Editing a minibinder against PspAA

The target was the PspA-associated protein PspAA from Aciditerrimonas ferrireducens, or possibly one domain of it. Its site combined acidic and hydrophobic side chains on helices with neighbouring strands and loops.

Target sequence: MIVRILGEGPYEVPDEEDRALGELDGQLEAAIEAGDQTRLDEVLGALLERVRAQGRALPADDLRPSDLVLPHEGSTVAELRALLAEGATPSGLATEP

Starting binder, a helical protein of 89 residues: MRRRRRRRRRYDRQFMLILRYLERQYRRLRELKERRPPDYPEEFERMKRVYRALAADLLRALDRQSEKEQRRVRAVISRYDELIREMEQ

Co-folded model of the target and the binder:
């Protein structure tokens, strides 16, 4: 699977990591929802560390589709919530059923 | 019961992360053009490749987004393509 860390580049991660990465991503989402900056920092750090440790760095110009896209360290709850609020206020009608 | 919302929220998060990143990197690309540092040719090629990969990811997810976000993506891509064209001349 292809995991891209914004500002760093793509990694090829063994498909066996899908479950572990998915669990960490779920914890990341929960930390954002909870507004818990300390938890966000911990989970994002663990997620990025696992991708770097288990993955193989690919050239920055690898054009393969990303299966997962992650922010770099230092993202804040405020930034991520504002980002999600920005995307959740479409001018159109189609929202989640 | 909430699994569908969590998956959709992940897609929305990743889409918006890429879009914001490209908007910020557009400024860096303009600065690269203006400053012309010693690593300009290598850095320009690297930034073009990253842009193309991330733009492709945005376009793959585009039909899931609002009309407003679709226009925003097209505007970003238009600005990048125009600037890259200028820099290659």
């Amino acid at each position: 699977m292809i995991v891209r860390i914004l500002g760093e580049g793509p990694y090829e991660v063994p498909d066996e990591e899908d479950r572990a990465l998915g669990e960490l991503d779920g914890q990341l989402e929960a930390a954002i929802e909870a507004g818990d900056q300390t938890r966000l920092d911990e989970v994002l750090g663990a997620l990025l560390e696992r991708v770097r440790a288990q993955g193989r760095a690919l050239p920055a110009d690898d054009l393969r589709p990303s299966d997962l896209v992650l922010p770099h360290e230092g993202s804040t709850v405020a930034e991520l919530r504002a980002l999600l609020a920005e995307g959740a206020t479409p001018s159109g009608l189609a929202t989640e059923p | 019961m909430r699994r569908r919302r969590r998956r959709r929220r992940r897609y929305d998060r990743q889409f918006m992360l890429i879009l914001r990143y490209l908007e910020r990197q557009y400024r860096r690309l303009r600065e690269l053009k203006e400053r012309r540092p010693p690593d300009y040719p290598e850095e320009f090629e690297r930034m073009k490749r990253v842009y193309r990969a991330l733009a492709a990811d945005l376009l793959r997810a585009l039909d899931r987004q609002s009309e407003k976000e679709q226009r925003r993506v097209r505007a970003v891509i238009s600005r990048y393509d125009e600037l890259i064209r200028e820099m290659e001349q």

Each design was made from, and compared with, the best one so far, called the working design. All structures and all gains, losses and ties here were estimated by computation, not measured.

The first design was R9->N in binder helix 1, where the arginine formed a salt bridge with target E33. The edit was predicted to be tolerated, but without a gain it was not kept. Asparagine made no lasting contact, suggesting that this bridge contributed little.

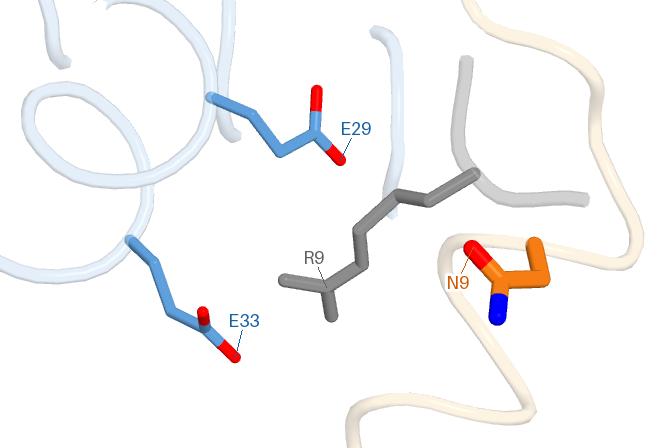
R9->N near target E29 and E33, with the old side chain gray, the new one orange and target residues blue. In every panel, a dashed line is a polar contact in that particular model; the discussion ignores those that don't recur across predictions.

Q14->N shortened a helix 1 side chain that lay against target L68 and V69 and hydrogen-bonded to the V69 backbone. This was predicted to be advantageous and became the working design. Asparagine kept those contacts and added a hydrogen bond to the target D67 backbone. Binder L17 also reached target V69, while binder R10 stopped packing against target D25. Being a methylene shorter probably placed the amide better against this stretch of backbone.

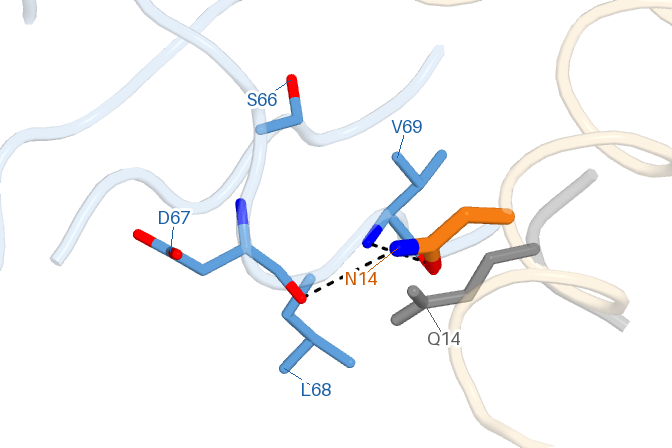
Q14->N beside target S66, D67, L68 and V69.

R24->E reversed a helix 1 charge that paired with target E79. The prediction was neutral, and R24 stayed. Glutamate found no steady partner, so the bridge appeared dispensable.

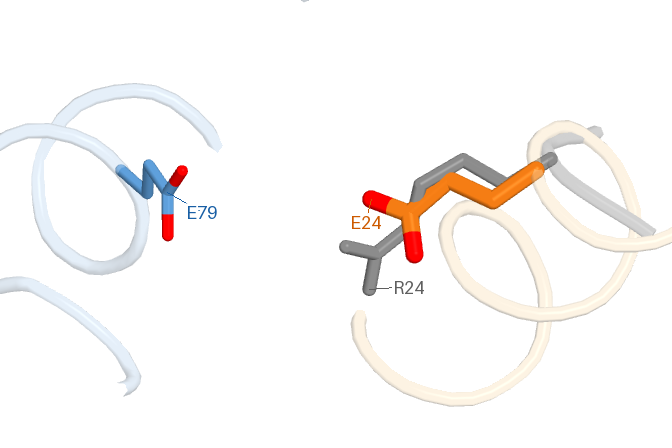
R24->E with target E79.

N14->L replaced the amide bonded to the backbone of target D67 and V69 with a hydrocarbon of similar size. It was predicted to be strongly damaging. Leucine rested on target S66 and V69, the binder shifted, and the salt bridge from binder R10 to target D25 disappeared. Leucine's side chain cannot hydrogen-bond, so the edit likely removed an anchor that positioned the helix.

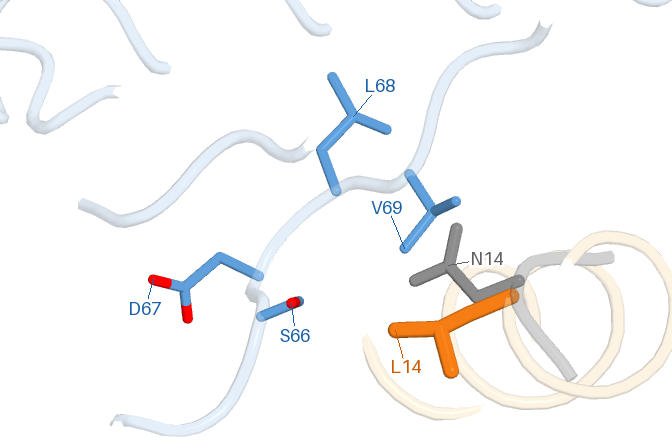
N14->L against target S66 through V69.

Binder R4, early in helix 1, had no stable target contact, and R4->V was predicted to be tolerated. Valine made none either, consistent with a position outside the interface. The edit was not carried forward.

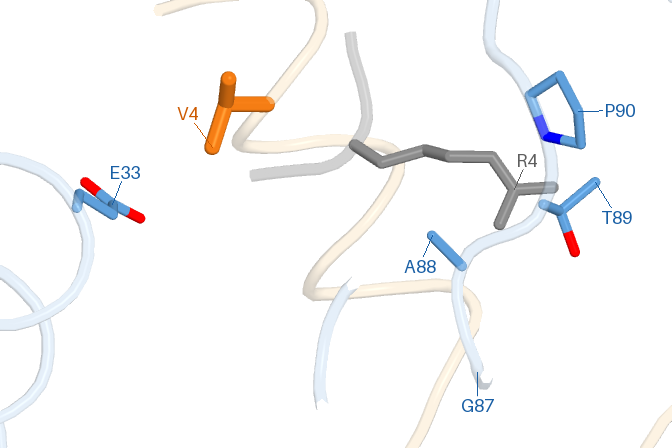
Binder R4->V with target E33 and G87 through P90.

V50->T introduced a hydroxyl in helix 2, where valine only grazed target A60. The prediction was advantageous, and T50 joined N14 in the working design. Threonine also just grazed A60, so its own contacts did not explain the gain. An indirect effect was possible, since new contacts linked binder L17 to target L6, binder R20 to target E86, and binder R49 to target A60.

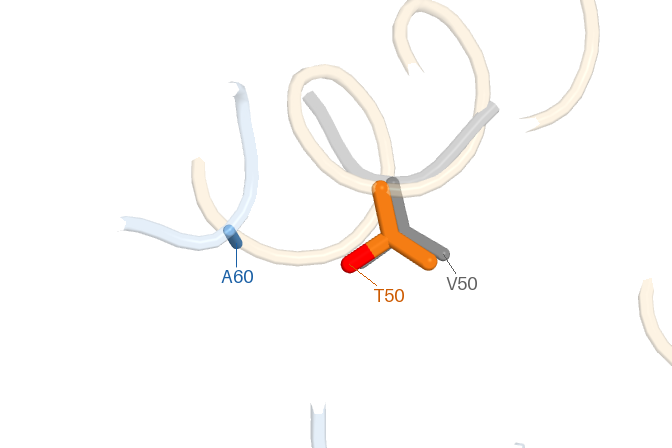
V50->T next to target A60.

R13->N changed a helix 1 arginine that bridged to target D25 and E29 and leaned on target L84. This came out as damaging in the prediction. Asparagine retained only the L84 contact, presumably lacking both the charge and the reach to engage the acidic patch.

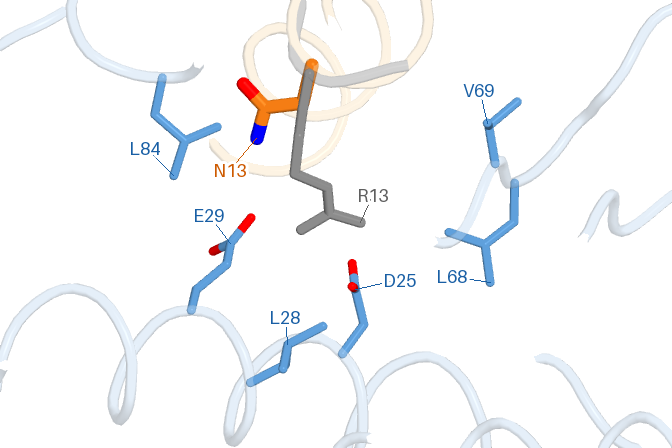
R13->N among target D25, L28, E29 and L84.

I18->D put an acid in helix 1 where isoleucine rested against target V69. It was predicted to be damaging. Aspartate still touched V69 and gained a salt bridge with target R4, but binder A53, L54 and D57 lost their packing against target D61, L6 and S66, respectively. The bridge apparently could not repay looser helix 2 packing and the cost of placing a charge beside hydrophobic residues.

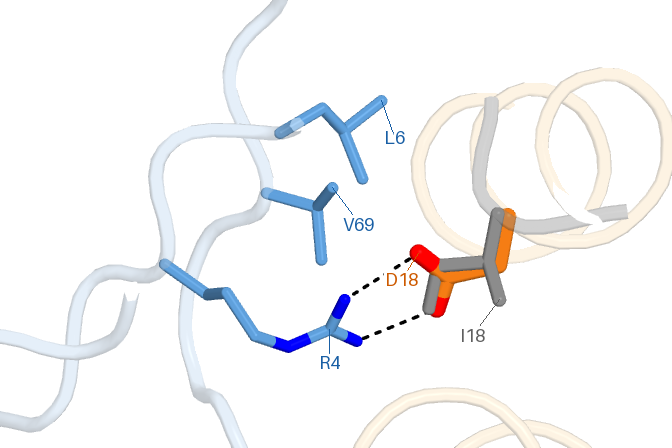
I18->D with target R4, L6 and V69.

R3->P altered a residue at the start of helix 1 with no regular target partner. No real change was predicted, and the working design stood. Proline also stayed clear of the target, and helices generally accept it best in their first turn.

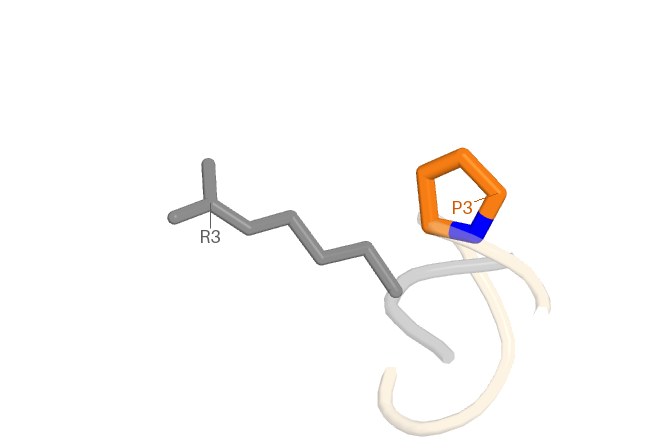
R3->P, with no target residue close enough to draw.

A53->G removed a helix 2 methyl group that sat against target D61. The edit was predicted to be tolerated and was not kept. Glycine only brushed target R4 and A60 through L63, suggesting that the methyl's packing mattered little.

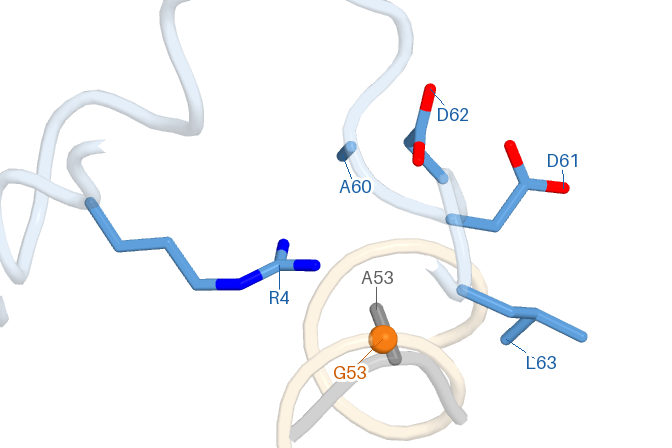
A53->G near target R4 and A60 through L63.

D57->L replaced a helix 2 aspartate that formed a salt bridge with target R4, lay against target S66 and hydrogen-bonded to that serine's side chain and backbone. The predicted effect was severely damaging. Leucine packed against target R4 and L63, but the polar bonds were gone, and binder L54 traded target L6 for target R4. Hydrophobic contact seemed a poor substitute for a carboxylate facing a positive charge and hydrogen-bond donors.

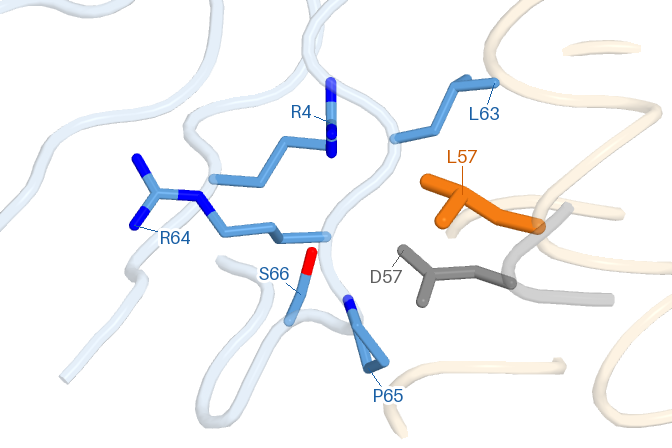
D57->L with target R4 and L63 through S66.

N14->Q, now alongside T50, restored glutamine where asparagine bonded to the backbone of target D67 and V69. The reversal was predicted to be damaging. Glutamine held the V69 bond but lost the one to D67, and binder L17 left target V69, supporting the idea that amide length set the fit.

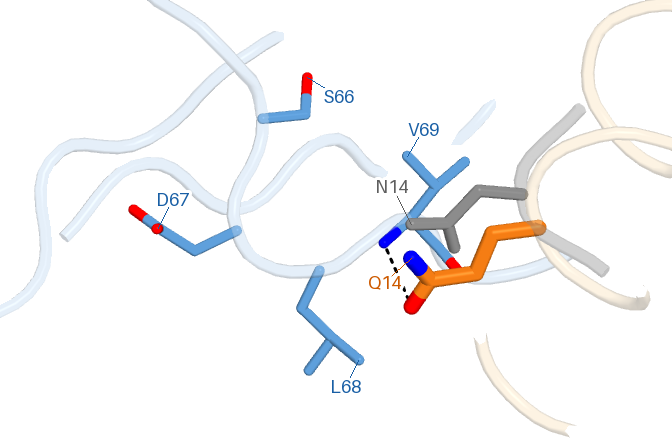
N14->Q beside target S66, D67, L68 and V69.

R8->A trimmed a helix 1 arginine that made no persistent target contact. It was computed to be tolerated, leaving the working design as it was. Alanine was equally uninvolved, so there was probably little to lose.

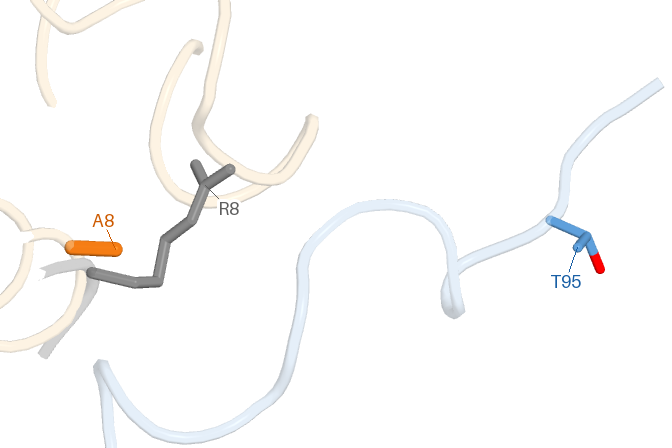
R8->A with target T95.

M1->L changed the binder's first residue, which lay against target E96. The predicted outcome was neutral, and M1 remained. Leucine did not hold that contact, and the bridge from binder R20 to target E86 also lapsed, implying that neither was essential.

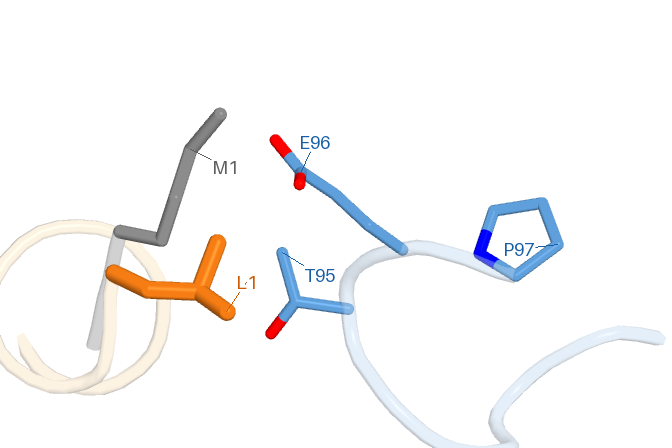
M1->L near target T95, E96 and P97.

In binder helix 2, R64 had no consistent target partner, and R64->I was predicted to be tolerated. Isoleucine skimmed target S91, probably too lightly to matter, and was not adopted.

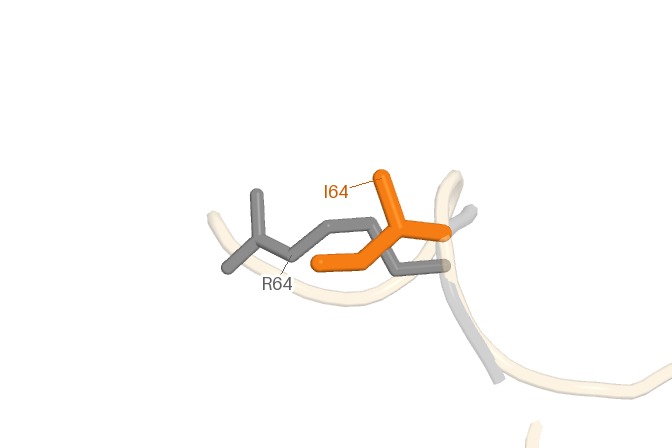
Binder R64->I, with no target residue near enough to show.

E45->R reversed a helix 2 charge that had no steady contact with the target. The prediction was essentially unchanged, so E45 stayed. Arginine found no partner itself. Binder R49 gained a bridge to target D61 but left target A60, and binder L17 left target L6, changes that may have been minor or offsetting.

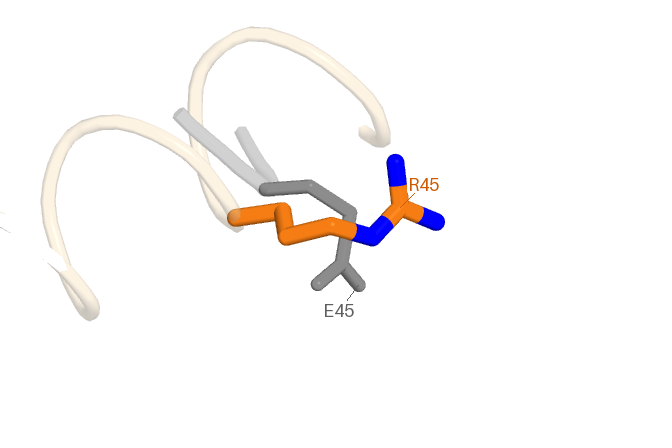
E45->R, with no target residue within drawing range.

L17->E placed a charge in helix 1 where leucine nestled among target L6, V69, P71 and L83. This was predicted to be highly damaging. Glutamate kept only the L83 contact. The likely costs were lost hydrophobic packing and a carboxylate partly stripped of water in nonpolar surroundings.

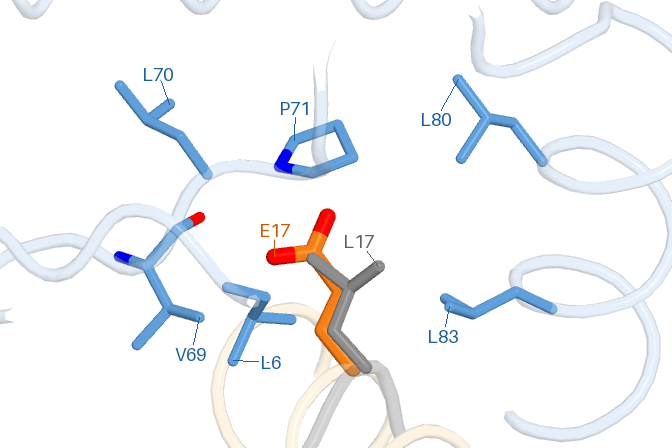
L17->E among target L6, V69, P71 and L83.

D12->F put an aromatic ring in helix 1 where aspartate made only glancing contact with target G87. Predicted to be advantageous, it entered the working design with N14 and T50. Phenylalanine lay against target L84 and G87, and binder R9 settled against target E29, although binder M16 and L17 lost contact with target E86 and L6, respectively. The ring probably extended the hydrophobic interface over the flat surface that glycine leaves on a helix. Removing an acid near an acidic target may also have helped.

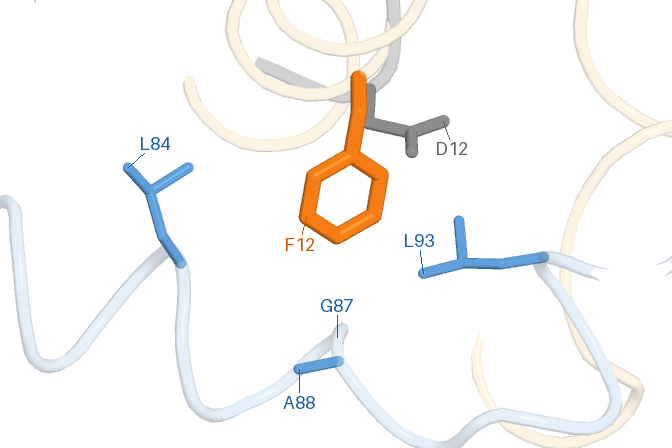
D12->F with target L84, G87, A88 and L93.

With F12 present, N14->Q again lengthened the amide bonded to the backbone of target D67 and V69. The prediction was damaging, and N14 stayed. As before, the D67 bond vanished along with the contact between binder L17 and target V69, so the preference for asparagine seemed to hold whichever other edits accompanied it.

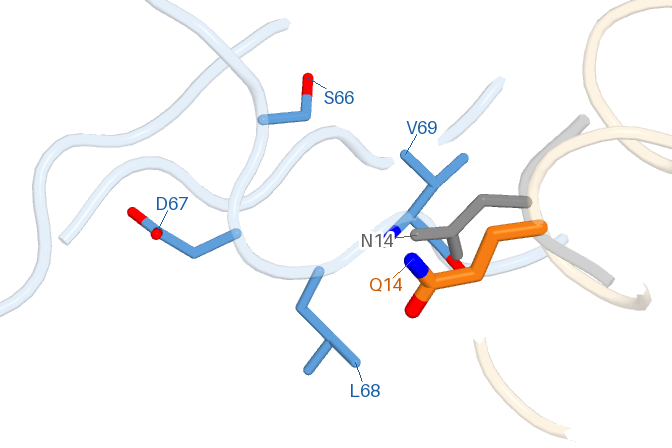
N14->Q against target S66 through V69.

The best design overall carried D12->F + Q14->N + V50->T, a combination predicted to be strongly advantageous over the start, with a confidently modelled interface.

Final sequence: MRRRRRRRRRYFRNFMLILRYLERQYRRLRELKERRPPDYPEEFERMKRTYRALAADLLRALDRQSEKEQRRVRAVISRYDELIREMEQ

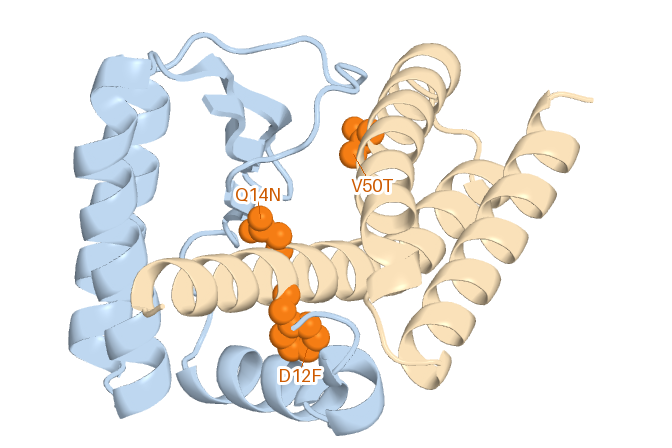
The final complex, with the target pale blue, the binder pale orange and the side chains changed from the start as orange spheres.

Taken together, the predictions favored a binder whose helix 1 combined hydrophobic packing with well-placed polar groups. That meant a short amide at 14 for the backbone of target D67 and V69, leucine at 17 against target V69, P71 and L83, isoleucine at 18 against target V69, phenylalanine at 12 over target L84 and G87, and arginine at 13 for target D25 and E29. In helix 2, they favored aspartate at 57 for target R4 and S66 and, for less clear reasons, threonine at 50.

The edits they disfavored were acids at binder 17 or 18, leucine at 14 or 57, the longer amide at 14, and a short neutral side chain at 13. The substitutions tried at binder 1, 3, 4, 8, 9, 24, 45, 53 and 64 made little difference. A salt bridge alone was a poor guide to predicted binding: those from binder R9 and R24 were expendable, and the one gained at 18 came in a weaker design.